# Designing a minibinder against a Fusobacterium head decoration protein

A tryptophan on a helix is the landmark of this site on the head decoration protein from Fusobacterium. Nothing here is assayed: every structure and every effect on binding is a model's prediction.

Target sequence: MNLVKNVATYDTKVLKISGPLGKNFTLKSGEKTIQAGQLLSYDKETGKLVKYAKDTKLAFTIALEDADATSGDVPVLVAVPGTVFNSAEVKGADLESDFNVVKELWENGIILEEVK

Starting 76-residue minibinder: SIEEEFEEFLEKVKEDAEKLYEEAKKAGNKEAMKVIIKFYKNRELFKYSGEPTEENFEKLKKLYEKTVEEYKKLMS

Computed backbone of the complex, before any changes:
Amino acid sequence: MNLVKNVATYDTKVLKISGPLGKNFTLKSGEKTIQAGQLLSYDKETGKLVKYAKDTKLAFTIALEDADATSGDVPVLVAVPGTVFNSAEVKGADLESDFNVVKELWENGIILEEVK
Amino acid sequence: SIEEEFEEFLEKVKEDAEKLYEEAKKAGNKEAMKVIIKFYKNRELFKYSGEPTEENFEKLKKLYEKTVEEYKKLMS
Repeated sequence: MNLVKNVATYDTKVLKISGPLGKNFTLKSGEKTIQAGQLLSYDKETGKLVKYAKDTKLAFTIALEDADATSGDVPVLVAVPGTVFNSAEVKGADLESDFNVVKELWENGIILEEVK
Repeated sequence: SIEEEFEEFLEKVKEDAEKLYEEAKKAGNKEAMKVIIKFYKNRELFKYSGEPTEENFEKLKKLYEKTVEEYKKLMS
């Protein structure tokens, strides 16, 4: 077995396919733990991120790392425009059936792709 | 101008796609709904809609025409 074969067979469950390094935002105190791939909304009143909630919040970006805001605001690295994600690894919404989320992410320059 | 035609087409596509999605939803046709969602889950859409060139405009038109054709087959 060689390194090329290992690379060719490894994990198709990668979250970020390509794009810039990302940018830090503040995850709002009380959002508890999130994992990389969590869909996030922008809270205009505080300028902080919260978890996306269907029908009440707009999809804004996707977390690139885990974070824990249980005990206070914390920085979290998130996607910027031009970032391409494996649609199947995004968390917090059903991207197979939620037209509005997919459209909202596209409008923000967040690209979703089905990995094959 | 090509830029104006491109922008008008893109806005029309957004409006039409939403109408097609809602029609499929009312019909309970999940496969047709998925076709419209998949149009937005596409690196090519982002690529073609980013710069208003004649080449990108033609590719965007083709992408949308293919989407509508598939949708119509599922809704028929």

The target's tryptophan, W106, shares the site with helical F99, V102 and K103, a loop spanning D94 to D98, and strand residues V84 and I111 to E113. The binder meets them mainly through its second helix, helped by its first. Each step makes replacements in the binder's parent sequence, the best design so far.

## 1. E44N

Binder E44, on the second helix, has no steady target contact. Predicted binding after E44N is essentially unchanged. Asparagine makes no lasting contact either, so the lost charge seems unimportant in this pose. The parent stays.

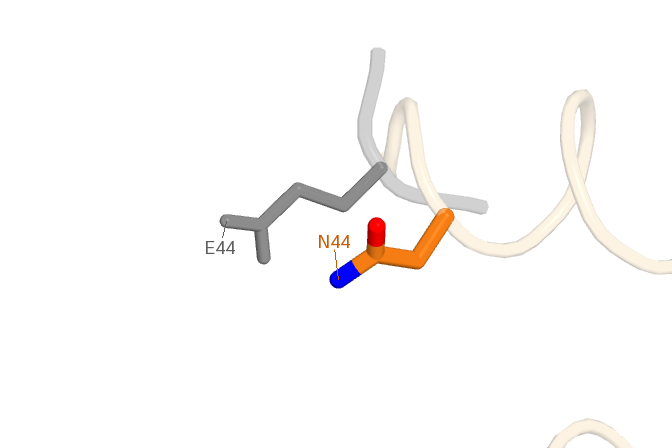
E44N, with the old side chain gray and the new one orange; target residues, blue in other close-ups, are too distant to appear. Throughout, dashed lines are the polar contacts of just the one model drawn; only those that persist from model to model count as bonds in the text.

## 2. R43L

Binder R43 lies against target V84 and forms a salt bridge with E113. R43L renders the binder more potent in prediction. The pose shifts, bringing both L43 and binder E44 against target W106. Trading a charged group for a hydrophobic one may permit a better seating around the indole ring. R43L enters the parent sequence.

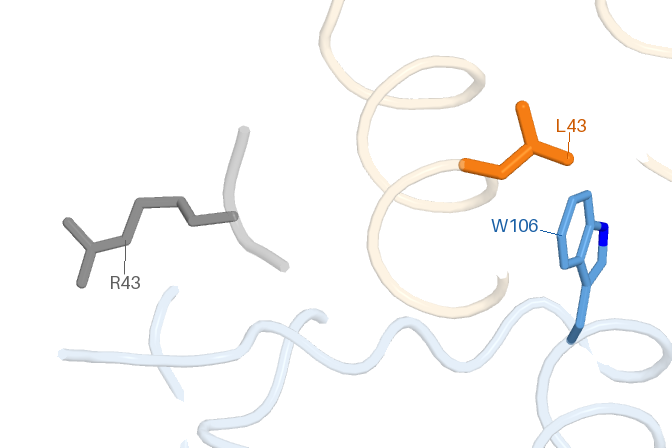
R43L beside target W106, with the old binder laid onto the new pose.

## 3. K14M

Binder K14, on the first helix, rests against target W106. Carrying K14M, the binder is predicted to bind worse than the parent. Methionine still reaches W106, but binder Y40 loses target K103 and W106, which suggests a less favorable fit nearby. The parent stays.

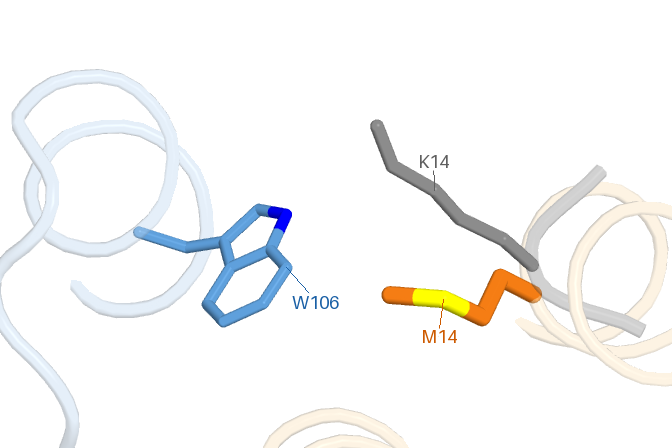
K14M beside target W106.

## 4. K47Y

Binder K47, on the second helix, only grazes target W106. Checked computationally, K47Y looks like a wash. Tyrosine settles against W106 while binder I37 loses target D98, so gain and loss may cancel. The replacement is not kept.

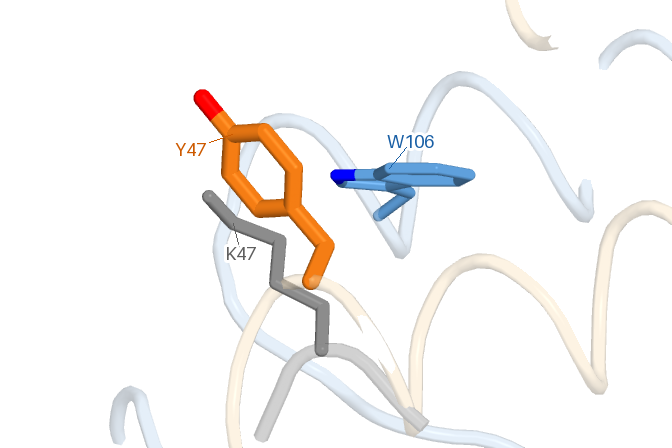
K47Y beside target W106.

## 5. K38E

Binder K38, on the second helix, brushes target E114. The thing to know about K38E is that it greatly weakens the predicted interaction. No reliable pose emerges. Repulsion between the new glutamate and E114 is a plausible cause, and the parent keeps its lysine.

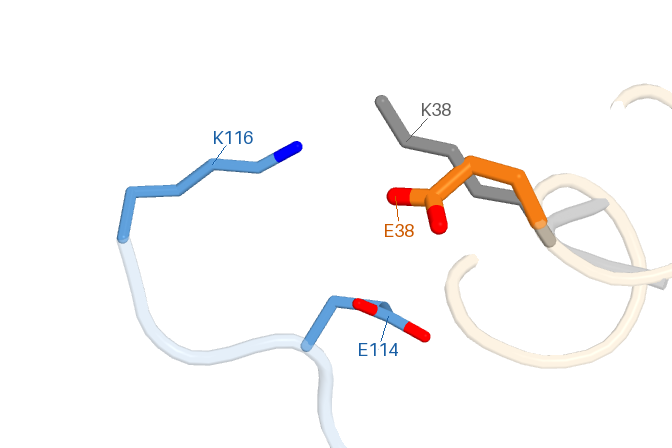
K38E near target E114 and K116, with the variant laid onto the earlier pose.

## 6. K47R

Binder K47 again starts at the fringe of target W106. The model marks K47R as affinity-reducing. Arginine reaches W106, but binder L43 loses that residue and binder E44 loses target I111. The new contact may come at its neighbors' expense, and the parent stays.

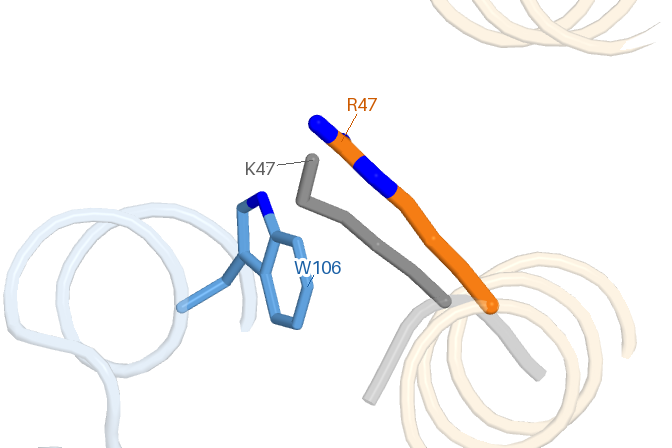
K47R beside target W106.

## 7. I37L+K47M

Binder I37, on the second helix, lies along target E96 to F99, while K47 skims W106. Predicted binding after I37L+K47M is sharply reduced. L37 adds target V102 and M47 meets W106, but binder K14 and Y40 lose W106, and K41 loses target L95. The reshaped side chains may unsettle the interface, though neither can be blamed individually. Both are discarded.

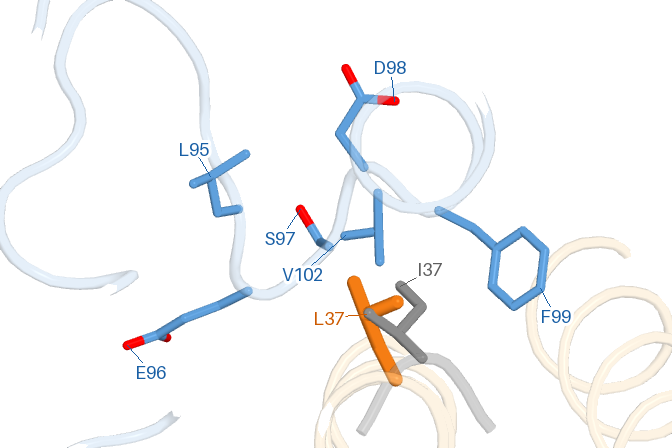
I37L among target L95 to F99 and V102.

## 8. L45H

Binder L45, on the second helix, sits against target I111 and E113. L45H renders the binder less potent in the model. Histidine holds no steady contact, and its polar ring probably suits this strand surface less well than leucine does. The parent stays.

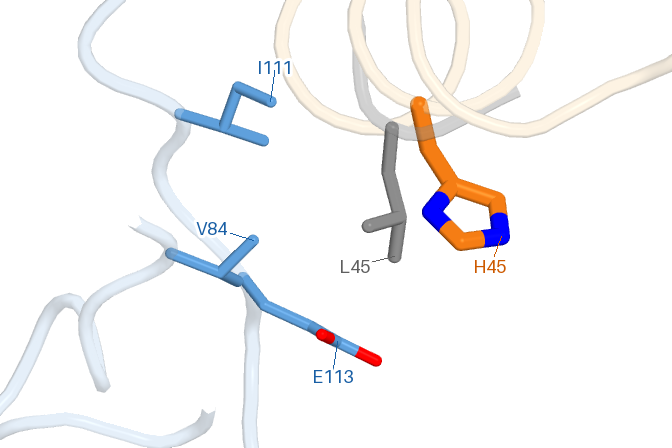
L45H near target V84, I111 and E113.

## 9. E44P

In the current pose, binder E44 touches target W106 and I111. Carrying E44P, the binder is expected to bind worse than the parent. Proline keeps both contacts, but binder L45 loses target E113 and I37 loses D98. Lacking a backbone amide hydrogen, proline may distort the helix. It is not kept.

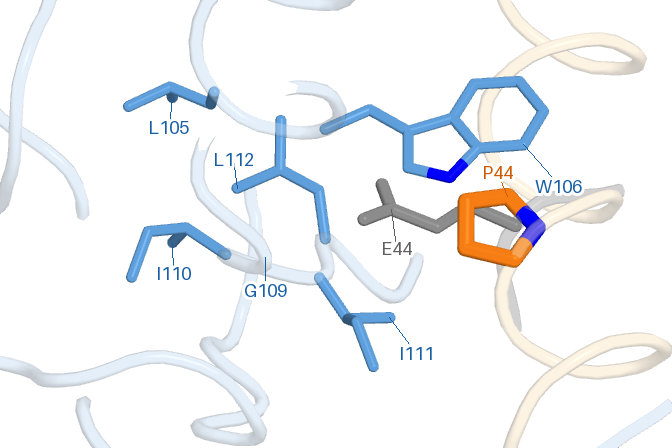
E44P near target L105, W106 and G109 to L112.

## 10. K14M+I37V

Binder K14 contacts target W106, and I37 covers E96 to F99. Computationally, K14M+I37V looks like an upgrade. M14 only grazes W106, and V37 gives up D98, while binder Y21 and K34 gain contact with target S97 and I36 with F99. The smaller valine may let the binder settle against the loop. Since K14M alone scored as a setback, I37V appears to matter, by itself or in combination. Both join the parent sequence.

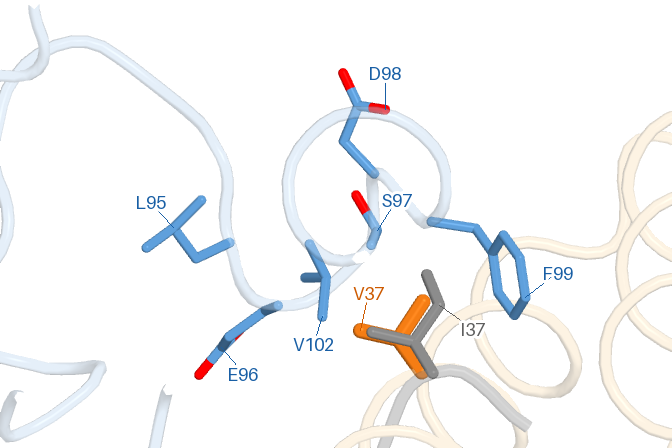
I37V among target L95 to F99 and V102.

## 11. K38E+E44Y

Binder K38 lightly touches target E114, and E44 rests on W106. This pair greatly weakens the predicted interaction. As in step 5, no trustworthy pose is found, so K38E could account for the loss, and the tyrosine cannot be judged separately. The parent stays.

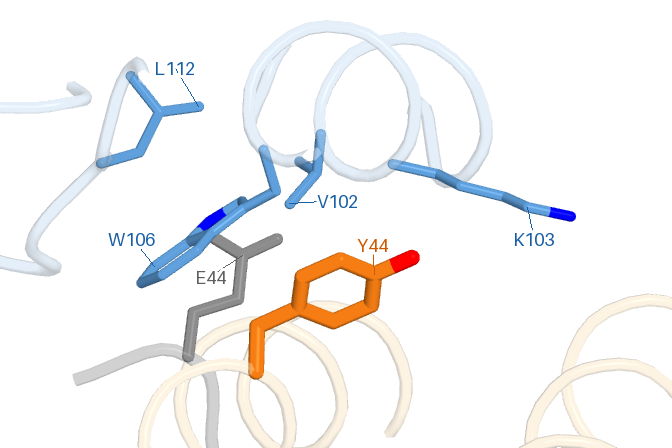
E44Y near target V102, K103, W106 and L112.

## 12. K34T+Y48I

On the second helix, binder K34 forms a salt bridge with target E96 and touches S97. Binder Y48 hydrogen-bonds to the backbone of target G82 and covers V84, W106 and I111. The model marks K34T+Y48I as strongly affinity-reducing. T34 trades the salt bridge for a hydrogen bond to the E96 backbone, and I48 retains only W106. Losing the charge pair, the tyrosine's reach, or both could be responsible. Neither replacement is kept.

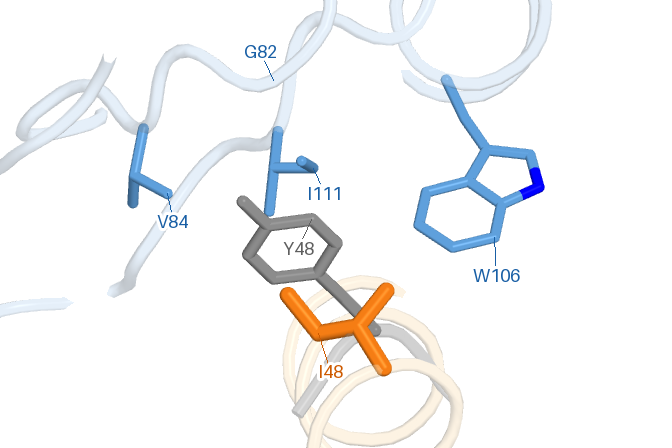
Y48I near target G82, V84, W106 and I111.

## 13. A17Y+K47Y

Binder A17, on the first helix, just reaches target F99, and K47 now rests on W106. Predicted binding after A17Y+K47Y falls steeply. Y47 keeps W106, but Y17 finds no steady partner, and binder Y21, I36 and Y48 lose target S97, F99 and W106, respectively. Crowding at position 17 is a reasonable suspect, although K47Y was neutral only in an earlier parent. The pair is dropped.

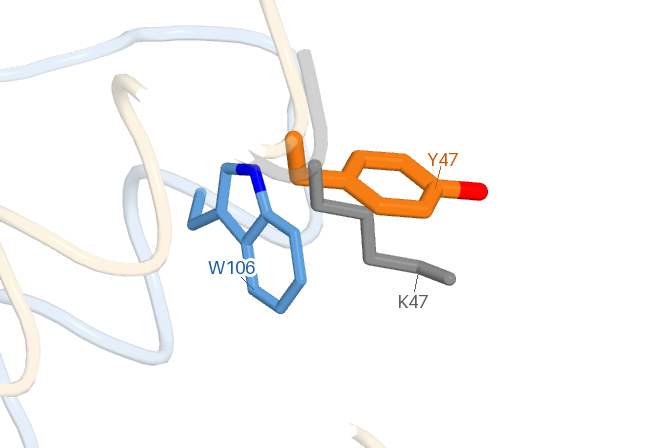
K47Y beside target W106.

## 14. E44N

Binder E44, out of contact in step 1, now lies against target W106. E44N renders the binder more potent in prediction. Asparagine keeps that contact, while binder M14 engages W106, K41 regains target L95, and Y48 closes on G82. A shorter, neutral side chain may suit the indole better, which would matter only once the two meet. E44N is carried forward.

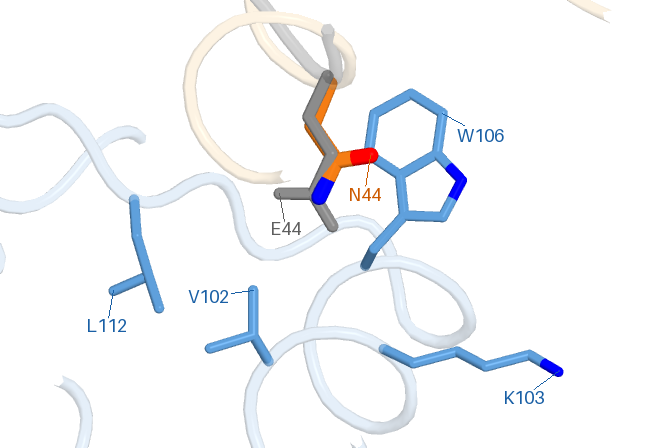
E44N near target V102, K103, W106 and L112.

## 15. K30E

Binder K30, on the second helix, touches target S97. Carrying K30E, the binder is predicted to bind like the parent. Glutamate lands near the similarly charged target D94, but solvent may soften the repulsion. The parent stays.

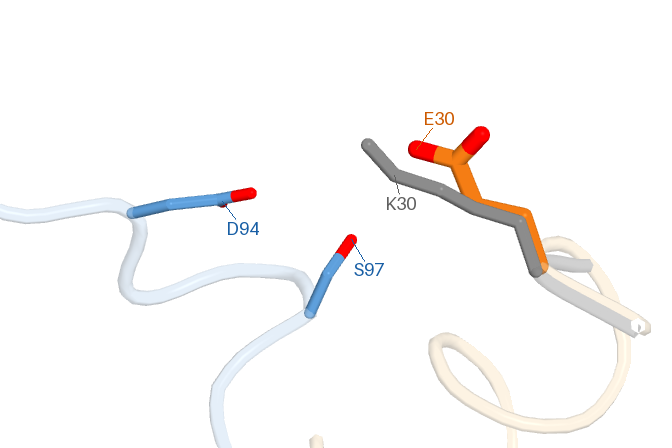
K30E near target D94 and S97.

## 16. T53D

Binder T53 sits in a loop without steady target contact. In the model, T53D makes no real difference. Aspartate also stays clear of the target, which probably explains the indifference. The parent is unchanged.

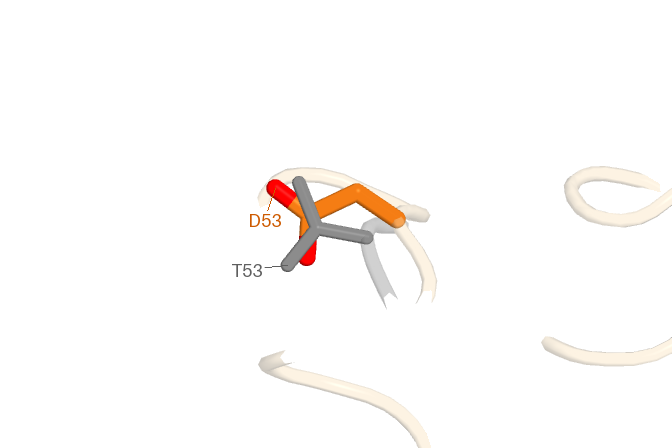
T53D, with no target residue near enough to draw.

## 17. Y40F

Binder Y40, on the second helix, lies across target F99, V102 and K103. Y40F weakens the predicted interaction. Phenylalanine keeps these partners, but binder M14 loses target W106 and E18 loses K103. The hydroxyl may help position the first helix, though the contacts do not show how. Tyrosine stays.

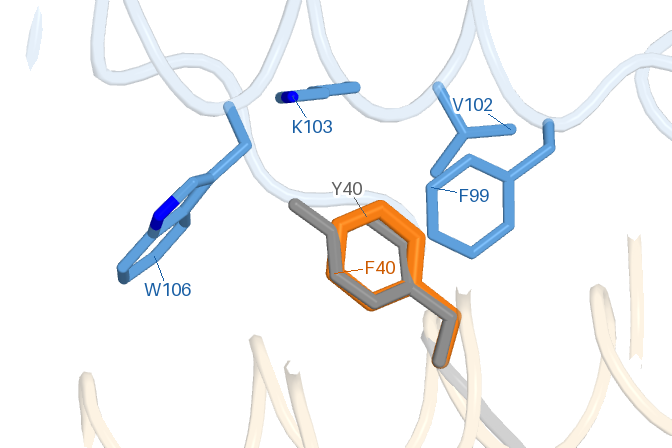
Y40F among target F99, V102, K103 and W106.

## What this target wants from a binder

The best design, from step 14, carries K14M+I37V+R43L+E44N. It has a confidently modelled interface and is predicted to bind far better than the start.

Final sequence: SIEEEFEEFLEKVMEDAEKLYEEAKKAGNKEAMKVIVKFYKNLNLFKYSGEPTEENFEKLKKLYEKTVEEYKKLMS

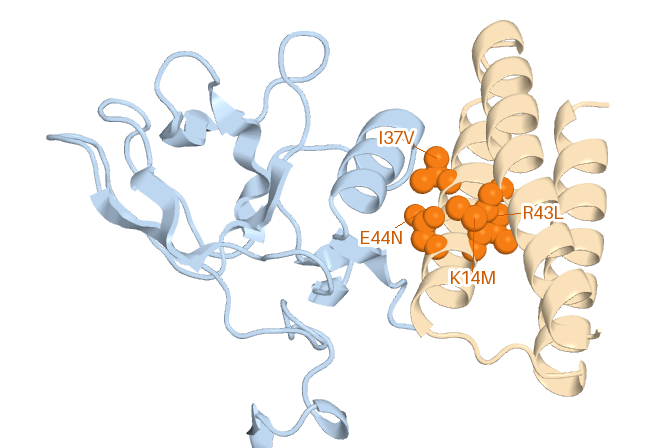
The final complex, with the target pale blue, the binder pale orange and side chains differing from the start as orange spheres.

The predictions favor surrounding target W106 with binder M14, a small neutral N44, K47 and Y48, whose tyrosine also reaches target V84, I111 and the G82 backbone. Methionine at 14 is favored only alongside valine at 37. Leucine is preferred to arginine at 43, and to histidine at 45.

Around target F99 and its neighboring loop, the predictions favor compact V37 and tyrosine at 40, supported by binder I36 and Y21. Binder E18 pairs with target K103. Binder K41, never varied, hydrogen-bonds to target S87 and the L95 backbone and forms a salt bridge with E114, beside which lysine is also favored at 38.

The clearest thing to avoid is glutamate at 38, followed by proline at 44, arginine at 47 and phenylalanine at 40. The pairs I37L+K47M, K34T+Y48I and A17Y+K47Y are also strongly disfavored, while positions 30 and 53 tolerate an acidic residue without predicted gain.